# Side-chain swaps in a minibinder against a Rap1a domain protein

The target is the Rap1a immunity protein domain-containing protein from *Tritonibacter mobilis*.

Target sequence: MCVAFLFSGTLVSAGSISGNDLLEGCEADNPIGVERGFCLGFIMGAVDGLKWGALRGIQLVKPDEFDSESYNAITDLALQTCPPDGVENGQIVDIVVQYLAANPQARHNSARALIQLALSESFPCF

Starting binder sequence: NSPEERLRERQKRKFNAIIRRIRRIASSGKDYERALAEDEELRQAVYADPDLNPEDIEFLVLLLGLAAEILKRRREANA

The predicted pose of the binder on its target:
Amino acid sequence: MCVAFLFSGTLVSAGSISGNDLLEGCEADNPIGVERGFCLGFIMGAVDGLKWGALRGIQLVKPDEFDSESYNAITDLALQTCPPDGVENGQIVDIVVQYLAANPQARHNSARALIQLALSESFPCF
Amino acid sequence: NSPEERLRERQKRKFNAIIRRIRRIASSGKDYERALAEDEELRQAVYADPDLNPEDIEFLVLLLGLAAEILKRRREANA
């Protein structure tokens, strides 16, 4: 948690967009509206960020640069999310949206945590 | 390239190839016991491989441990 919220004057959303906020954007009626762009951009950005964060943590132990296939292999294992070849971005978005819709009891939680859970459930390693 | 550079390049290629093999073991599907056996066999091969330096061996063993833990947890969940 950034202490900036206790610093009283900097309004930075250091908190997370909730699953409710994300689903609202993803279910917007206008498919070419700003809410649609938020949905796609947030989900794909979160996936990239999760993989980058996992790699940075691993690089504390092994600082060598990995080739792209090894990077993906390591981050798949670290996130316990092992998608097969050929999964498309639109497919990933659909999986996340369906997970949010199916789990109203969890939507108050961080959208990026729910994205991770949705993908791990749909593409488990093994 | 110098002989030292060529050696490092071969070592790095082998290191990266083994990482990808570990991922394939962890995601091979259906037969947990075979996948766990492959993980252990690869662990022994990594320790014995003259083309791997000690730092790479240490990391590969860590990653093999992670893969084995994933397999064991999935087996327990599906028991």
């Amino acid at each position: 948690m950034c202490v900036a919220f206790l610093f009283s004057g900097t309004l930075v959303s250091a908190g997370s967009i909730s699953g409710n906020d994300l689903l609202e954007g993803c279910e917007a009626d206008n498919p070419i509206g700003v809410e649609r762009g938020f949905c796609l951009g947030f989900i794909m950005g979160a996936v990239d960020g999760l993989k980058w964060g996992a790699l940075r943590g691993i690089q504390l132990v092994k600082p060598d640069e990995f080739d792209s296939e090894s990077y993906n292999a390591i981050t798949d294992l670290a996130l316990q999310t092992c998608p097969p070849d050929g999964v498309e971005n639109g497919q990933i978005v659909d999986i996340v949206v369906q997970y949010l819709a199916a789990n109203p009891q969890a939507r108050h939680n961080s959208a990026r945590a729910l994205i991770q859970l949705a993908l791990s459930e749909s593409f488990p390693c093994f | 390239n110098s002989p030292e550079e060529r050696l490092r390049e071969r070592q790095k290629r082998k290191f990266n190839a083994i990482i990808r093999r570990i991922r394939r073991i962890a995601s091979s599907g259906k037969d947990y016991e075979r996948a766990l056996a492959e993980d252990e066999e690869l662990r022994q091969a990594v320790y014995a491989d003259p083309d791997l330096n000690p730092e790479d061996i240490e990391f590969l063993v860590l990653l093999l441990g992670l893969a084995a833990e994933i397999l064991k947890r999935r087996r327990e969940a599906n028991a």

All structures and effects on binding are computed, and none has been tested experimentally.

## Trial 1

Together, Ser28Pro, Glu55Asp and Ala67Leu are predicted to benefit binding greatly. Loop residue Pro28 grazes target Cys82 as well as Phe126. In helix 3, Leu67 just reaches target Leu77, which binder Ile70 stops contacting, and Asp55 gives up a faint contact with target Lys62. Proline may stiffen the loop, but these small contact changes do not explain so large a gain. All three swaps are kept.

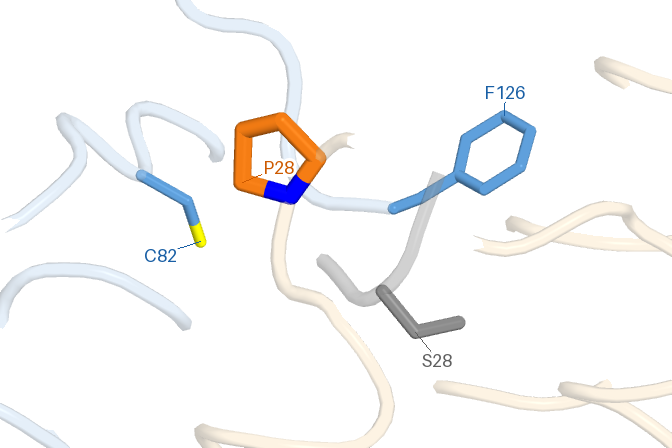
Ser28Pro near target Cys82 and Phe126, with the old binder laid onto the new pose (old side chain gray, new orange, target residues blue). The close-ups each come from a single predicted structure, whose polar contacts are dashed; the discussion ignores those that don't recur across predictions.

## Trial 2

Following Phe15Asp, Ile70Val and Arg74Glu, predicted binding is severely impaired, and the binder cannot be placed reliably. In the best design so far, Phe15 rests against target Lys62 and Phe66, Ile70 against target Gln80, and Arg74 against target Pro124 and Phe126. Both ends of the interface change at once, so this trial cannot single out a cause.

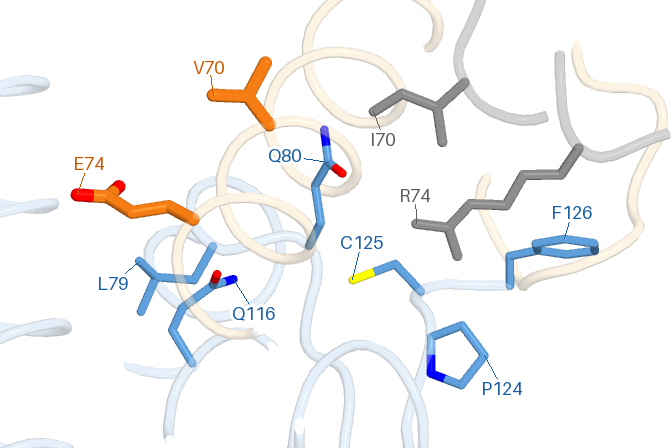
Arg74Glu and Ile70Val laid onto the earlier pose, near target Gln80, Pro124, Cys125 and Phe126.

## Trial 3

The combination of Arg23Lys, Leu71Arg and Arg74His is predicted to be affinity-reducing. Lys23 in helix 1 keeps the salt bridge to target Asp76 but loses the hydrogen bond to the target's Pro83 backbone. His74 likewise loses one to the target's Cys125 backbone, while Arg71 still contacts target Phe126. Arginine's reach toward backbone carbonyls may therefore matter at positions 23 and 74.

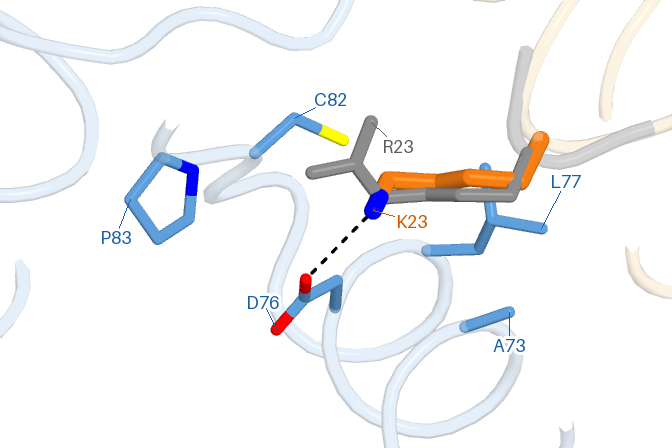
Arg23Lys beside target Ala73, Asp76, Leu77, Cys82 and Pro83.

## Trial 4

Leu71Ile stabilizes the modeled complex and is carried forward. Either side chain at this helix 3 position lies against target Phe126, but binder Leu67 now settles onto target Leu77. Branching closer to the backbone may adjust how the helix fits this hydrophobic surface.

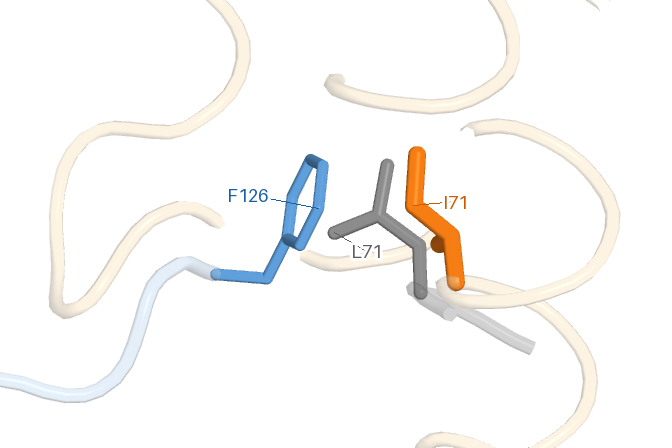
Leu71Ile beside target Phe126.

## Trial 5

In models of the complex, the Phe15Asp variant binds far less favorably than the best design so far. No reliable binding arrangement emerges. The swap removes a helix 1 ring from target Lys62 and Phe66 and introduces a negative charge near target Asp67. Lost hydrophobic packing, perhaps with repulsion, is the likely cause, and this swap could suffice to explain trial 2.

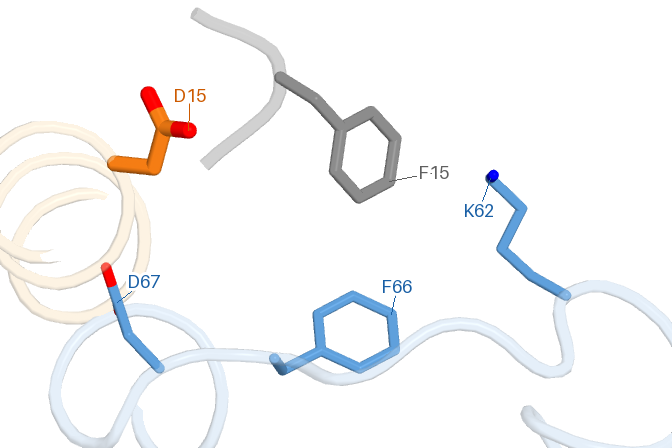
Phe15Asp laid onto the earlier pose, near target Lys62, Phe66 and Asp67.

## Trial 6

The Leu66Gly variant shows essentially unchanged predicted binding. Binder Leu66 touches target Leu77 in the starting design, but by now neither it nor glycine makes a lasting contact, which may explain the tolerance. The swap is not kept.

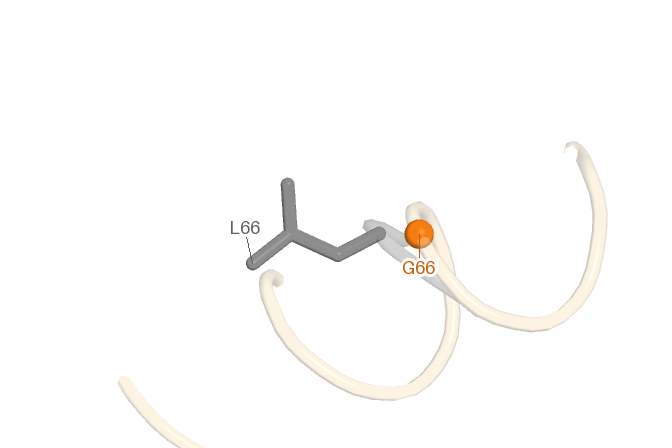
Leu66Gly, with no target residue close enough to draw.

## Trial 7

Applied to this binder, Phe15Tyr, Asn16Glu and Leu67Ala are predicted to be highly detrimental. Tyr15 preserves the packing on target Lys62 and Phe66. Glu16, however, loses asparagine's hydrogen bonds to target Ser70 and brings a like charge close to target Asp67, despite bonding to its backbone. Ala67 gives up most of leucine's contact with target Leu77 and Phe126. Repulsion and reduced packing may both contribute.

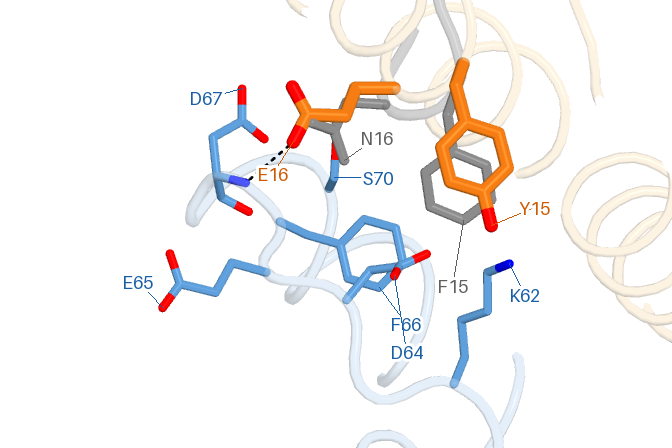
Asn16Glu and Phe15Tyr near target Lys62, Phe66, Asp67 and Ser70.

## Trial 8

Following Ile19Leu, the complex shows impaired predicted binding. Leucine still meets target Phe66, Ser70 and Ile74, but its helix 1 neighbors suffer. Asn16 loses its packing on target Asp67 and a backbone hydrogen bond with target Ser70, and Arg20 loses its salt bridge to target Asp67. Isoleucine's shape appears to help align these polar contacts.

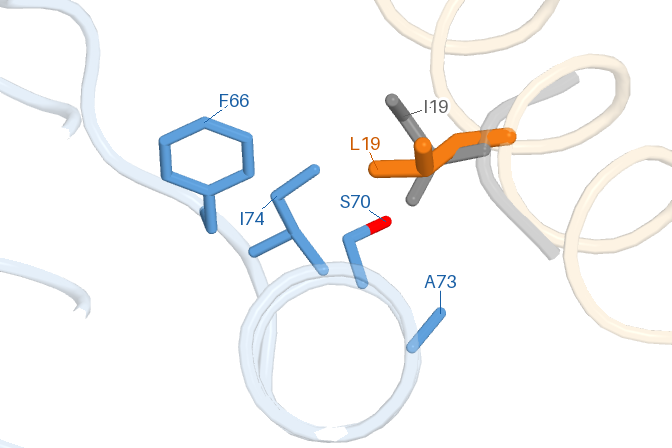
Ile19Leu among target Phe66, Ser70, Ala73 and Ile74.

## Trial 9

Tyr32Trp is predicted to be roughly affinity-neutral. Both aromatic side chains reach from helix 2 to target Phe126, and the larger ring finds no additional partner. Tyrosine stays.

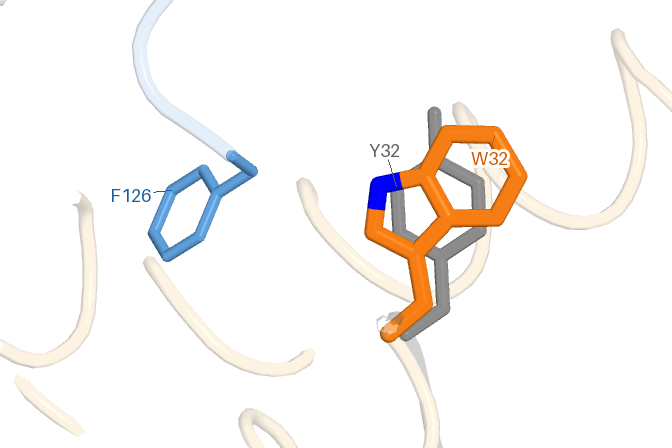
Tyr32Trp beside target Phe126.

## Trial 10

Ile25Leu, Tyr32Asp and Arg74Glu together destabilize the modeled complex. Position 25 only brushes target Phe126 before and after, whereas Asp32 abandons tyrosine's contact with that ring. Glu74 loses the hydrogen bonds to target Gln80 and the Cys125 backbone. Carboxylates seem poor substitutes for an aromatic surface and a hydrogen-bond donor here.

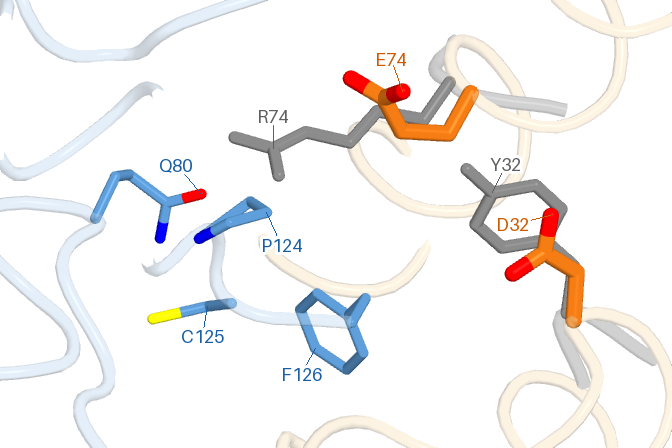
Arg74Glu and Tyr32Asp near target Gln80, Pro124, Cys125 and Phe126.

## Trial 11

The variant carrying Lys30Pro, Asp39Asn and Ile70Arg is computed to bind more favorably than the best design so far. Arg70 retains isoleucine's packing on target Gln80 and Phe126 and adds hydrogen bonds to the former and to the latter's backbone. Binder Arg74 gains contact with target Phe126, although binder Leu67 loses its packing on target Leu77. Neither Pro30 in the loop nor Asn39 in helix 2 steadily touches the target. Arg70 offers a plausible explanation, but its effect is not isolated. All three swaps are kept.

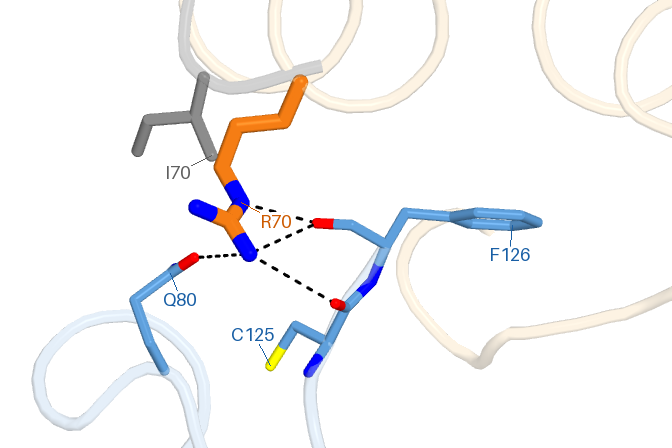
Ile70Arg beside target Gln80, Cys125 and Phe126.

## Trial 12

The variant with Ile25Phe, Phe59Tyr and Leu63Ile shows poorer predicted binding. In helix 3, Tyr59 stays on target Lys62 but trades target Ile74 for Val61 and Phe66, while position 63 remains marginal. Phe25 now leans on target Phe126, and binder Arg70 loses its bond to that residue's backbone. The added bulk may shift the binder at the expense of existing contacts.

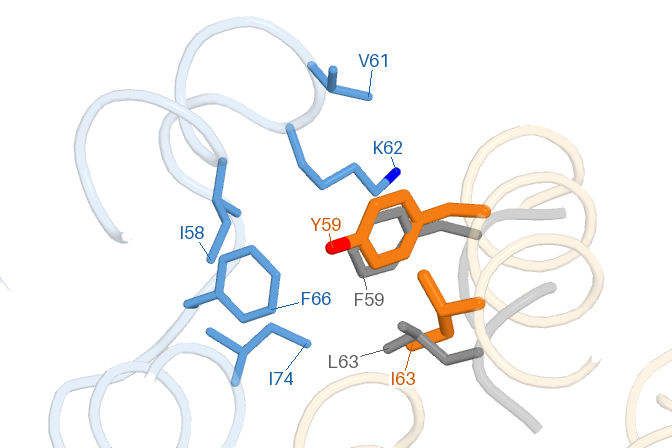
Phe59Tyr and Leu63Ile near target Val61, Lys62, Phe66 and Ile74.

## Trial 13

Applied together, Ile19Phe, Arg20Leu and Phe59Asn are predicted to be detrimental to binding. Phe19 leaves target Phe66 and Ser70 and reaches target Leu77. Leu20 cannot form arginine's salt bridges to target Asp67 and Glu69, and the small, polar Asn59 lets go of target Lys62 and Ile74. Binder Asn16 also loses its bonds to target Ser70, so the cost may be spread across several positions.

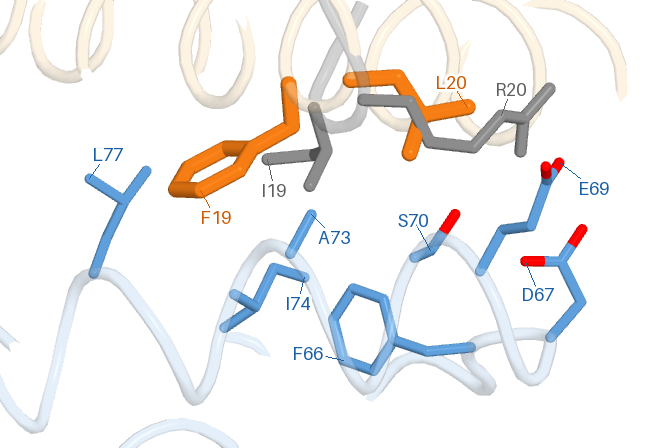
Ile19Phe and Arg20Leu near target Phe66, Asp67, Glu69, Ser70 and Ile74.

## Trial 14

Following Asn16Glu, Pro28Glu and Arg70Val, predicted binding falls sharply. Glu16 again sits near the negative charge of target Asp67 and forfeits the bonds to target Ser70. Glu28 loses proline's contact with target Cys125, and Val70 retains only packing on target Gln80. Both trials containing Asn16Glu fare very poorly, suggesting a charge mismatch, though neither tests it alone.

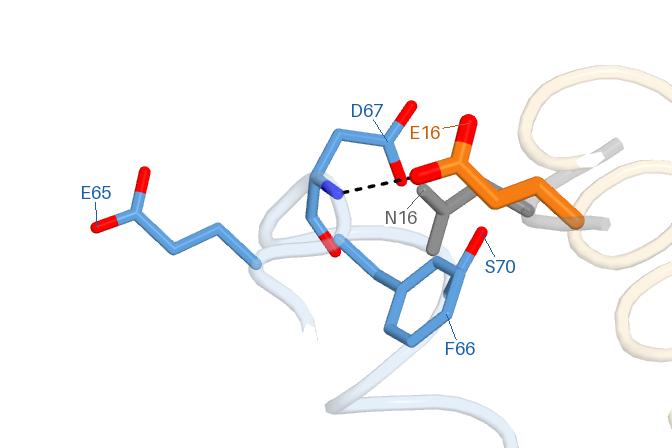
Asn16Glu near target Glu65, Phe66, Asp67 and Ser70.

## Trial 15

Ile71Phe is predicted to be affinity-reducing. The new ring still touches target Phe126, but that residue loses its contact with binder Ala35 and its backbone bond to binder Arg70. Phenylalanine probably crowds a site that the more compact isoleucine fits.

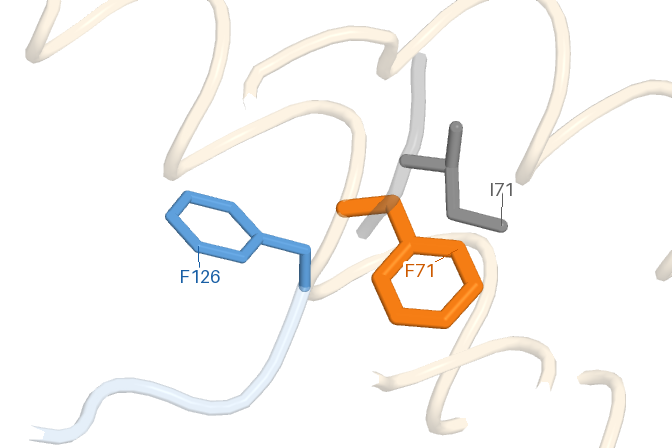
Ile71Phe beside target Phe126.

## Trial 16

Ile19Asn, Arg23Leu and Asp56Gln are predicted to destabilize the complex severely, leaving no trustworthy placement. They remove the hydrophobic side chain facing target Phe66 and Ile74, along with the charges that pair with target Asp76 and Lys62. Any of these losses could contribute.

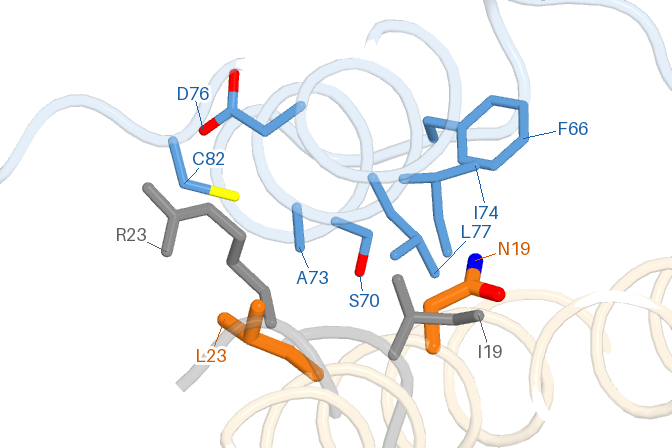
Arg23Leu and Ile19Asn with target Phe66, Ile74, Asp76, Leu77 and Cys82.

## Final design

The best design overall comes from trial 11 and is predicted to bind far better than the start. It carries Ser28Pro, Lys30Pro, Asp39Asn, Glu55Asp, Ala67Leu, Ile70Arg and Leu71Ile.

Final binder sequence: NSPEERLRERQKRKFNAIIRRIRRIASPGPDYERALAENEELRQAVYADPDLNPDDIEFLVLLLGLLAERIKRRREANA

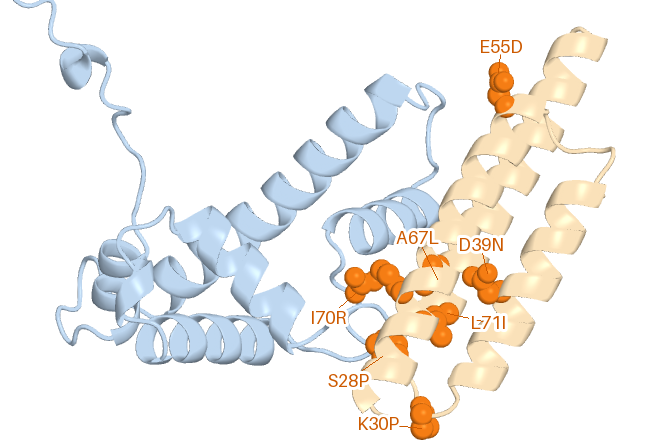
The final complex, with the target pale blue, the binder pale orange and side chains that differ from the start as orange spheres.

Along binder helix 1, the predictions favor an aromatic ring at position 15 against target Lys62 and Phe66, and isoleucine at 19 against target Phe66 and Ile74. Grouped swaps also point to a neutral hydrogen-bonding residue at 16 for target Ser70, arginines at 20 and 23 for target Asp67, Glu69 and Asp76, and keeping binder Asp56 and Phe59 beside target Lys62.

Around target Gln80, Cys125 and Phe126, the favored binder has proline at 28, tyrosine or tryptophan at 32, isoleucine at 71, and arginines at 70 and 74 that bond to the target backbone. The predictions argue directly against aspartate at 15, leucine at 19 and phenylalanine at 71 and, less certainly, against acidic side chains at 16, 28, 32 and 74.